Student: What are the two proteins here?
Target, an acyl-CoA thioester hydrolase from Kurthia: MLPAYIEDVQTWLADFYYFEDIKVRFCETDLFGHMNNTVPFIYFEQVRTAYMENSGLMAQELEPGVFGVPVMANLHCDYVQQAYYNDVLKVGVKIARIGRSSIDMHYVALKGQEIIFTGTSTVVQMNKNTGKSIAFNNEQLESLTGTVK
Starting binder, a nanobody: QVQLVESGGGSVQAGGSLRLSCAASGRTSSFHRMAWFRQAPGKERENVAVISLAIDFTYYAESVKGRFTISRDNAKNTVYLQMNSLKPEDTAVYYCAADSRRFASALEPESYDYWGQGTQVTVSS

In silico complex, binder last:
């Protein structure tokens, strides 16, 4: 059963375009020979960071001295099938929604054509001094929605 | 710069087959998806099929599932649409499109940055 944030699997998958191949390491498996249930969050972080760097978004949101910093508000994983040592997963990330001061991101991990796990996260732009959220400005919105060069 | 050129259109009897090609040239390395759309007279442009360039994933409109196959040749930067069991309602101008946007919906025409000029497909009874 797929989670509620996936209304239609085919159209949801069609929106993904950024993937990384990640090979499941021995140290990432548990006593039962399966990928440990905490490992997907590491893969989500890896693909999210690379996606943001390749999009140019990291330079604005992570630079020291800039008032707004990205803060993870939540991370979520839904386990669909097991993964094992030496499996090669294609782990994808996409922006699912752009809010006033936040971004909802969705994740998928594929082995061949089969979904192994999915996930979501919300990243909020926050003032590091006050702890309050900061709306995206027009330049940031253009970076989030623009054409990849 | 970027240019998409469709070919392979024409006239065919119902039940027949055609194969469309879309050759991409220019800066194609940023493409995320390529797709076929079609527009019949008096109707809006609609998605026919999508292929993800990052993974082996394809999507088909319900009206063409099981009859049409989208595929690609990475070495030639070419996308194909094999159309089998053609029906008169498949008559339309078929357009190739490519997308390189960060935040876009794969099925919506406004999400695609690059378009071909179209090729006519006519299916007679």

Tutor: Enzymes of this family split the thioester bond of acyl-CoA molecules. Residues are numbered sequentially along each chain as shown, not by an antibody scheme. Structures and outcomes alike are computed: the effects below come from scoring modelled interfaces, and no experiment has tested them.

Student: Where does the nanobody sit?

Tutor: In the model, it covers a target helix (Q10, T11, L13, A14, D15), the loop after it (F16, Y17), a strand (I95 to I98) and the tail around S143 to V148. The binder's CDR2 brings I55 to the target's F19 and K90, F57 to Q10, L13 and A14, and Y59 to Q10 and T11. In CDR1, R33 hydrogen-bonds to the backbone of D15. In CDR3, F103 lies along the strand, L107 touches T11, and R102 reaches several residues, including the backbones of S55 and S143.

Student: Take Y59W+L107H. Both binder residues touch the target's T11, Y59 from CDR2 and L107 from CDR3. What happens?

Tutor: The pair is predicted to leave binding about the same, so the start remains the best design so far. W59 keeps its contact with Q10 and hydrogen-bonds to T11, while H107 still touches T11 and adds a hydrogen bond to its backbone. Probably both replacements are large enough to preserve the contacts already there.

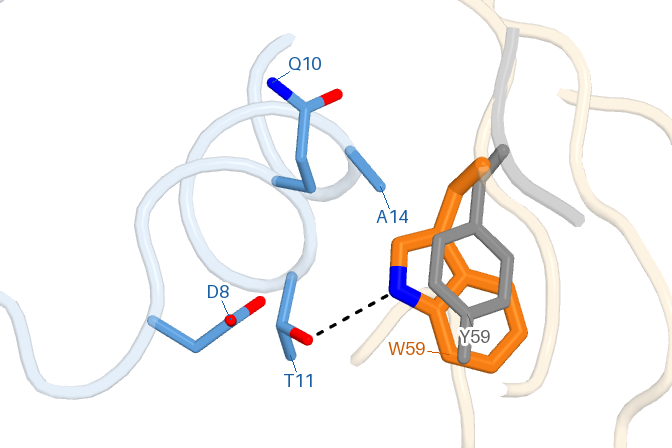
Close-up of Y59W near the target's D8, Q10, T11 and A14, with the old side chain gray, the new one orange and target residues blue. Here and below, any dashes link polar atoms that lie close in one sampled model; the discussion ignores those that don't recur across predictions.

Student: Now F103Y+A106K, both in CDR3. F103 lies on the target's strand and T145; A106 sits against A14, and its backbone hydrogen-bonds to D15. Does this design gain?

Tutor: No, it is predicted to weaken binding, and it is set aside. Y103 keeps every contact F103 had. K106 touches T11 and A14, but the backbone hydrogen bond to D15 is gone. R33 forms a salt bridge with D15, which evidently doesn't compensate. A long, charged lysine may suit the spot beside nonpolar A14 poorly, though this pair alone can't assign the blame.

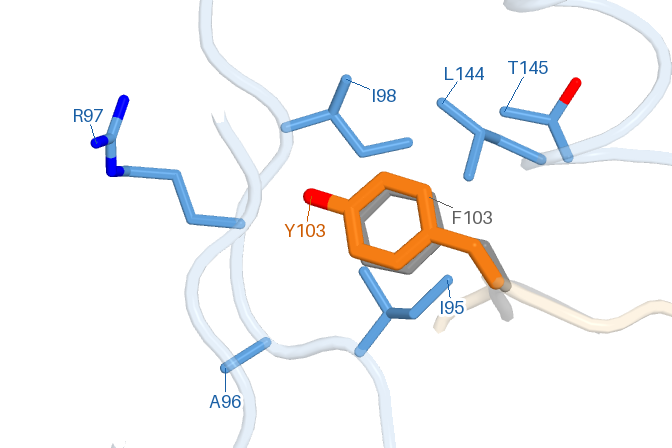
Close-up of F103Y beside the target's I95, A96, R97, I98, L144 and T145.

Student: What about A104T, also in CDR3? A104 only grazes the target's D15.

Tutor: This change is predicted to make no clear difference, so the start stays the best design so far. T104 now rests against the target's Y17, but the binder's H32 loses its contact with V148. A small gain and a small loss may simply offset each other.

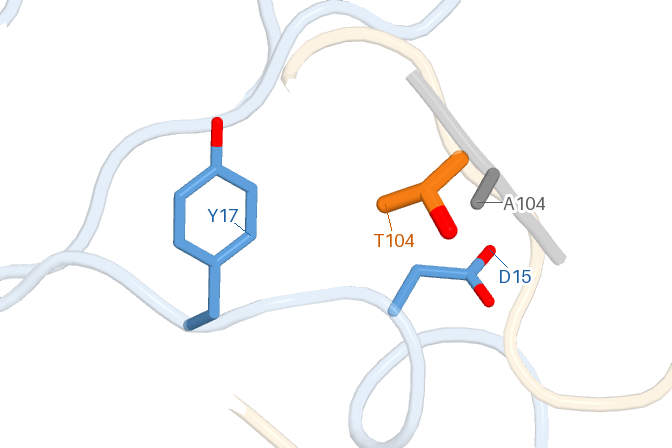
Close-up of A104T near the target's D15 and Y17.

Student: F57L is next, in CDR2. It swaps an aromatic ring resting on the target's Q10, L13 and A14 for a smaller nonpolar side chain. Is that a loss?

Tutor: It is predicted to strengthen binding, and F57L becomes the best design so far. The contacts don't explain why: L57 makes only light contact with L13, F19, L110 and Q113, apparently less than F57 made. The neighbouring Y59 does gain a contact with A14. Leucine still offers a nonpolar surface, but that alone doesn't account for an improvement.

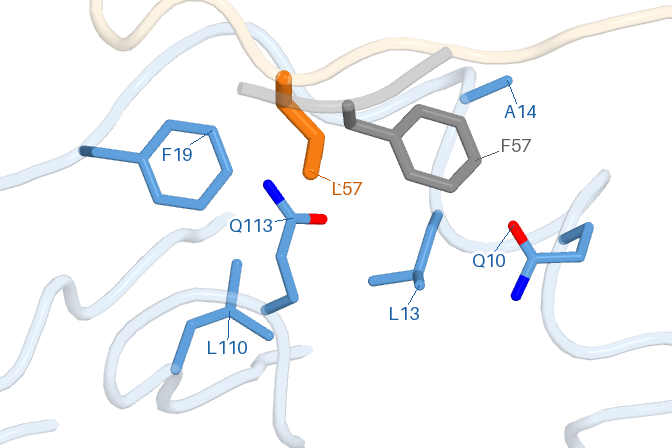
Close-up of F57L near the target's Q10, L13, A14, F19, L110 and Q113.

Student: Building on that, consider R101N in CDR3. R101 lightly touches the target's Y17, T145 and T147. Could a shorter polar residue do better?

Tutor: R101N is predicted to weaken binding, so arginine stays. N101 even gains a hydrogen bond to T147, so the listed contacts don't explain the loss. Asparagine does lack arginine's length and positive charge, and one of those may matter here.

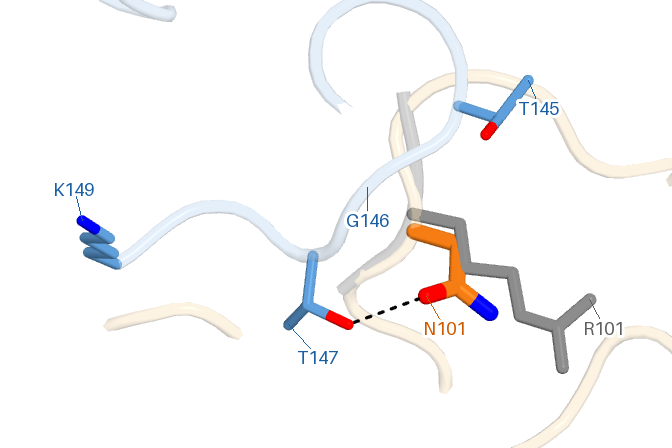
Close-up of R101N near the target's T145, G146, T147 and K149.

Student: And H32N, in CDR1? H32 rests on the target's Y17, and asparagine is smaller but still polar.

Tutor: The change is predicted to strengthen binding, and the design with F57L and H32N is now the best so far. N32 still rests on Y17, and the binder's R102 gains a contact with T147. Perhaps the smaller side chain leaves the neighbouring residues more room, but the contacts give only a partial explanation.

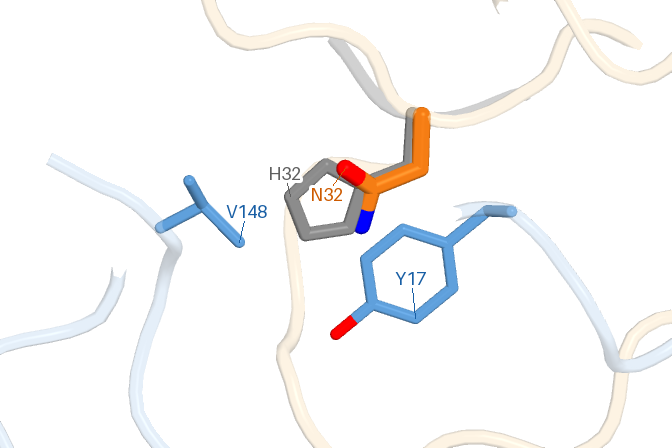
Close-up of H32N near the target's Y17 and V148.

Student: Next, S105R in CDR3. S105 sits at the edge of the contact, near the target's D15. Does a long, charged side chain help?

Tutor: It is predicted to change binding little, and S105 is kept. R105 hydrogen-bonds to the backbone of the target's A96, while the binder's L57 loses contact with L110. Holding a long, flexible side chain in place may cost about as much as the new bond returns.

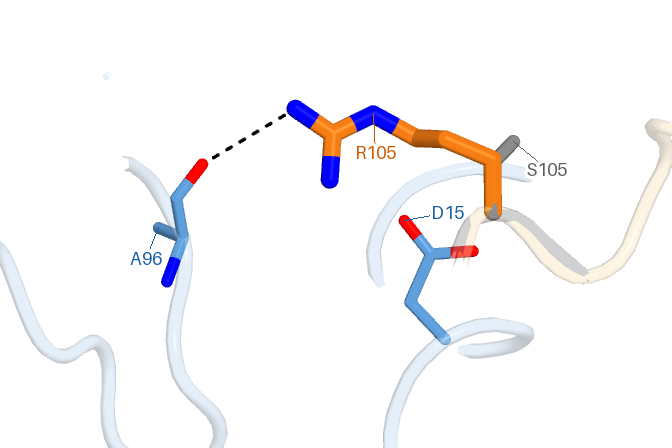
Close-up of S105R near the target's D15 and A96.

Student: What does F103Y do by itself, on the best design so far? It adds a hydroxyl to the ring lying on the target's strand.

Tutor: By itself it is predicted to make no clear difference, so F103 stays for now. Y103 touches the same five residues, I95, A96, R97, I98 and T145, and L57 loses its contact with L110. Both side chains are large aromatics, which probably explains why they are interchangeable. It also makes A106K the likelier source of the earlier loss, although that pair was tried on the starting design.

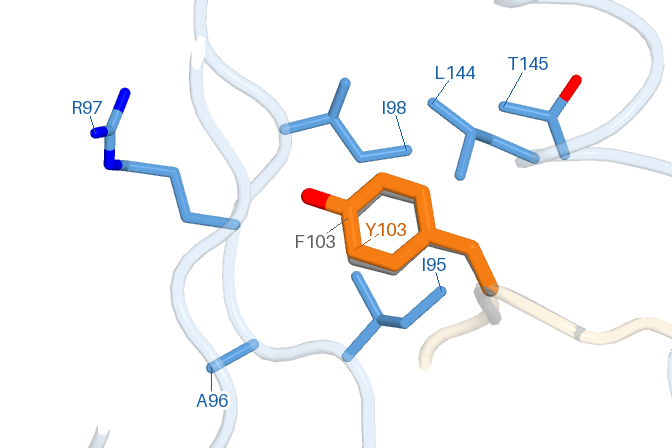
Close-up of F103Y on the current background, beside the target's I95, A96, R97, I98, L144 and T145.

Student: Back to CDR2 for Y59T. Y59 now touches the target's Q10, T11 and A14. Is a small side chain enough?

Tutor: It is predicted to weaken binding, so Y59 stays. T59 still reaches Q10 and A14 but loses T11. The binder's S52 picks up a hydrogen bond to the backbone of F16, which doesn't make up the difference. The likely reason is lost aromatic bulk, which tryptophan kept in the earlier pair.

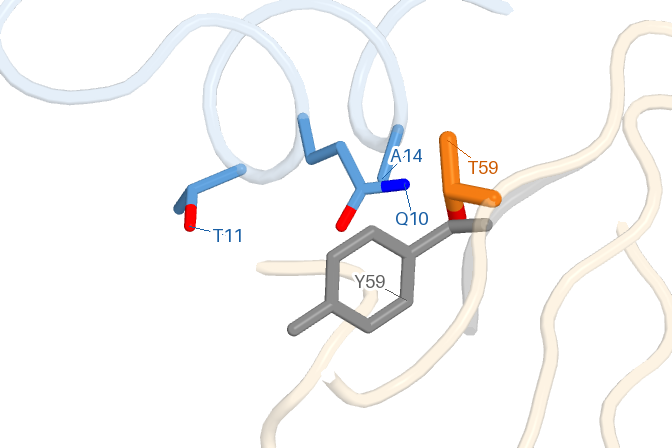
Close-up of Y59T near the target's Q10, T11 and A14.

Student: Then R33Y+I55L. In CDR1, R33 hydrogen-bonds to the backbone of the target's D15; in CDR2, I55 rests on F19 and K90. How does the pair fare?

Tutor: It is predicted to weaken binding severely, and neither change is kept. The model no longer places the two proteins together with confidence, so there are no new contacts to interpret. Tyrosine removes a positive charge beside acidic D15, which may be the larger fault, since leucine resembles isoleucine. Neither change was tried alone, however, so that remains a guess.

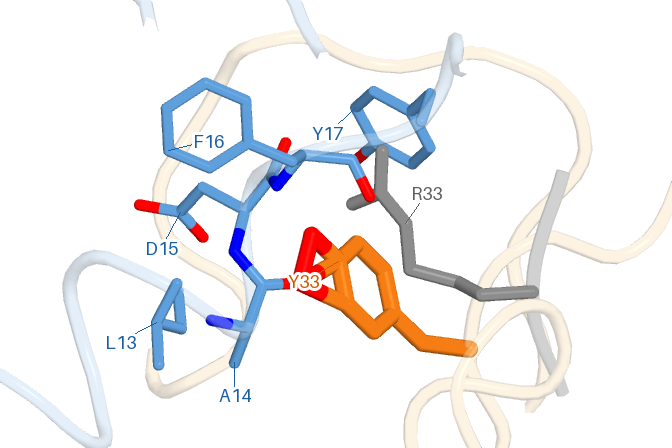
Close-up of R33Y near the target's L13, A14, D15, F16 and Y17.

Student: Does F31L in CDR1 matter? F31 makes no lasting contact with the target.

Tutor: It is predicted to leave binding about the same, and F31 is kept. L31 doesn't settle against the target either. With no contact before or after, a small effect is what one would expect.

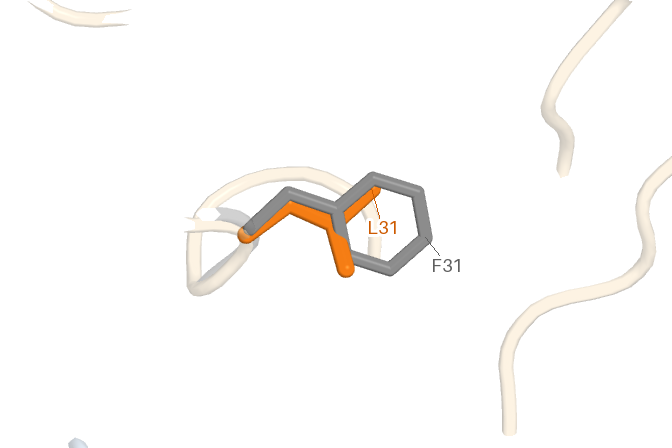
Close-up of F31L, with no target residue close enough to be drawn.

Student: L107G removes a whole side chain from CDR3. L107 rests on the target's T11. What is the effect?

Tutor: The design is predicted to bind more weakly, so L107 stays. G107 has no side chain to reach T11, and the binder's Y59 also loses A14. S52 gains a hydrogen bond to the backbone of F16 and A54 touches F19, but neither rescues the design. The lost nonpolar side chain is the probable cause.

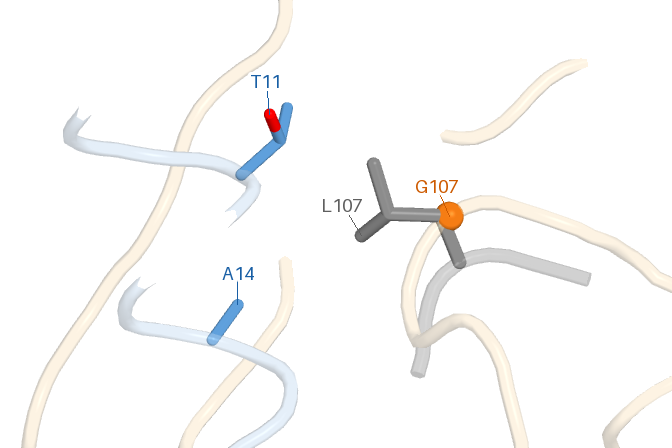
Close-up of L107G near the target's T11 and A14.

Student: What of S100N, in CDR3? S100 pairs with the target's V148, backbone to backbone.

Tutor: It is predicted to have no clear effect, so S100 remains. N100 keeps that backbone pairing and adds a contact with T147. The main interaction here doesn't depend on the side chain, which probably explains the tolerance.

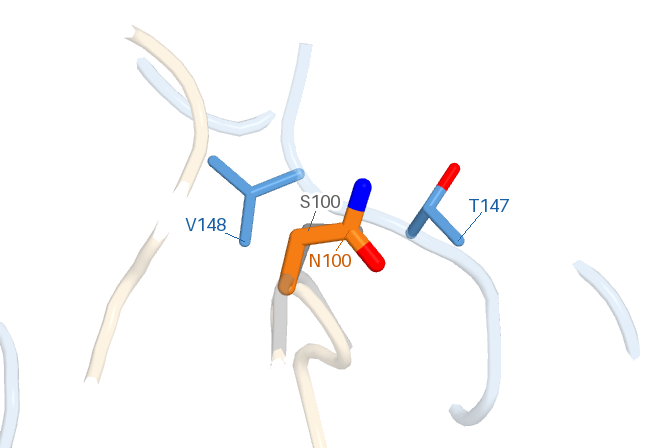
Close-up of S100N near the target's T147 and V148.

Student: Now S52I+F103Y. S52, in CDR2, grazes the target's F16, Y17 and F19, while F103 covers the strand. Does the pair help?

Tutor: It is predicted to strengthen binding, and both changes join F57L and H32N in the best design so far. I52 settles against A14, F16 and Y17, Y103 keeps the strand contacts, and the binder's R33 gains a hydrogen bond to the backbone of A14. Since F103Y alone made no clear difference on this same background, the gain points to S52I, or to the two together. A nonpolar side chain plausibly suits these largely nonpolar neighbours better than serine does.

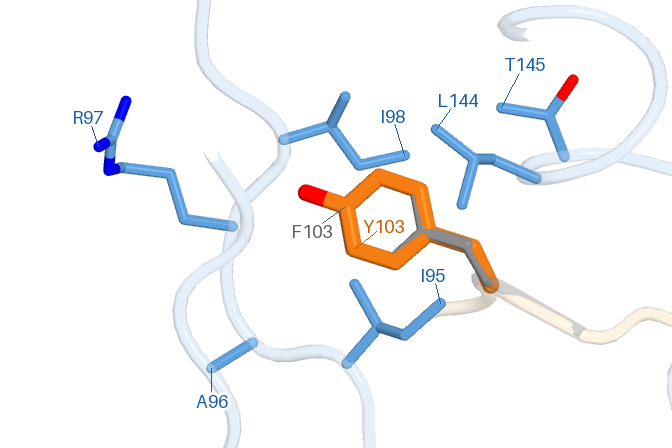
Close-up of F103Y, from the design that also carries S52I, beside the target's I95, A96, R97, I98, L144 and T145.

Student: With that background, is S100T any different from S100N?

Tutor: It too is predicted to leave binding about the same, and S100 is kept. T100 touches T147 and preserves the backbone pairing with V148, while R33 loses its hydrogen bond to the backbone of A14. Again, the preserved backbone pairing probably matters more than the side chain.

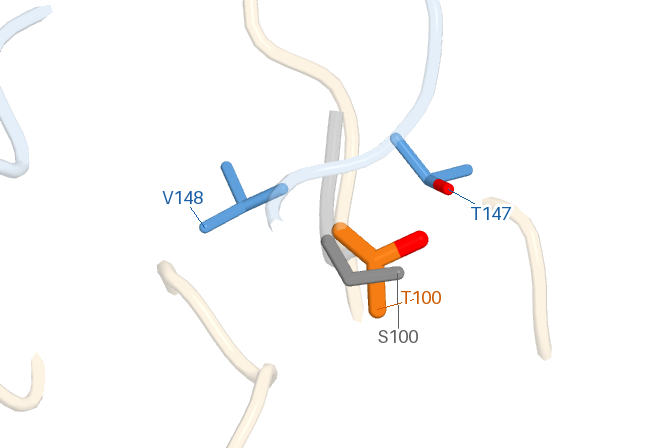
Close-up of S100T near the target's T147 and V148.

Student: R102G, in CDR3, strips away a busy arginine. R102's side chain rests on the target's S55 and hydrogen-bonds to the backbones of S143 and T147; its own backbone bonds to Y17, Y51 and G146. What follows?

Tutor: This change is predicted to weaken binding, so R102 stays. G102 only grazes D15 and Y17, and the losses spread: S100 loses its pairing with V148, and R33 its bond to the backbone of A14. The arginine side chain's hydrogen bonds are probably a large part of what is missing.

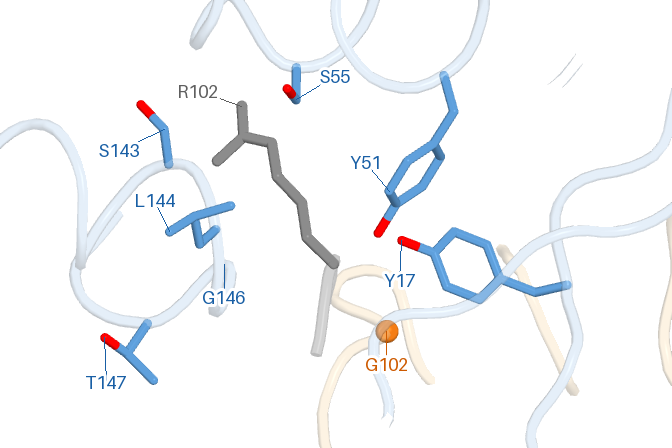
Close-up of R102G near the target's Y17, Y51, S55, S143, L144, G146 and T147.

Student: Would R102Y, which at least keeps some bulk, do better than glycine there?

Tutor: No, it is predicted to weaken binding severely, a larger drop than glycine's, and R102 is kept. Y102 touches Y17, S55 and G146, and its backbone still bonds to Y17, but the side-chain hydrogen bonds to S143 and T147 are lost, as with glycine. Bulk evidently doesn't replace them. The contacts don't show why tyrosine fares worse than glycine.

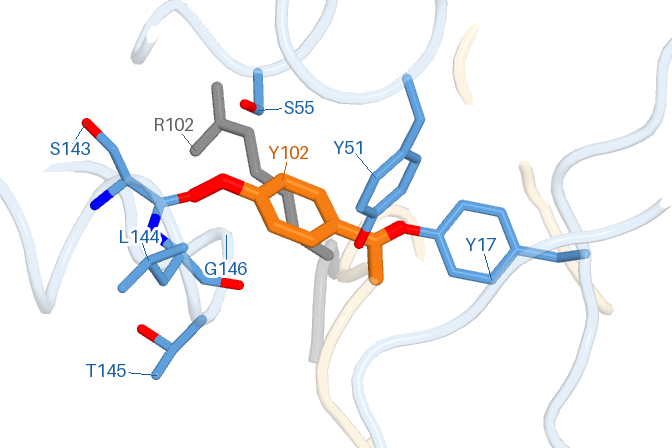
Close-up of R102Y near the target's Y17, Y51, S55, S143, L144, T145 and G146.

Student: So which design comes out best overall?

Tutor: The one carrying H32N, S52I, F57L and F103Y, which is predicted to bind far more strongly than the start.
Final binder: QVQLVESGGGSVQAGGSLRLSCAASGRTSSFNRMAWFRQAPGKERENVAVIILAIDLTYYAESVKGRFTISRDNAKNTVYLQMNSLKPEDTAVYYCAADSRRYASALEPESYDYWGQGTQVTVSS

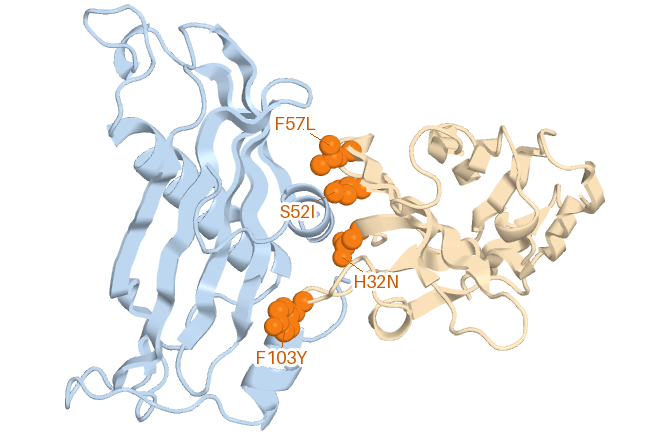
The whole final complex, with the target pale blue, the binder pale orange and the side chains that differ from the start shown as orange spheres.

Student: What does this target want from a binder?

Tutor: The predictions favor an arginine at 102, whose side chain bonds to the backbone of the target's tail; glycine and tyrosine both fail to replace it. They favor a large aromatic at 103 along the strand, where phenylalanine and tyrosine look equivalent, and one at 59 over the helix, where threonine falls short. At 107, leucine is favored over glycine, and histidine seems tolerable, though it was tried only alongside Y59W.

Around the target's A14, F16 and Y17, a nonpolar residue at 52 looks helpful, though isoleucine was tested only with F103Y. Leucine at 57 and asparagine at 32 are favored over the original phenylalanine and histidine, for reasons the contacts leave partly open.

Student: And what should be avoided?

Tutor: Replacing R101 with asparagine, even though arginine's contacts there look slight. Lysine at 106 is suspect, as is losing R33's positive charge near D15, but each was tried only in a pair. Positions 31, 100, 104 and 105 tolerate the changes tried, so they offer little predicted gain. At 100, the backbone pairing with V148 is the feature to preserve.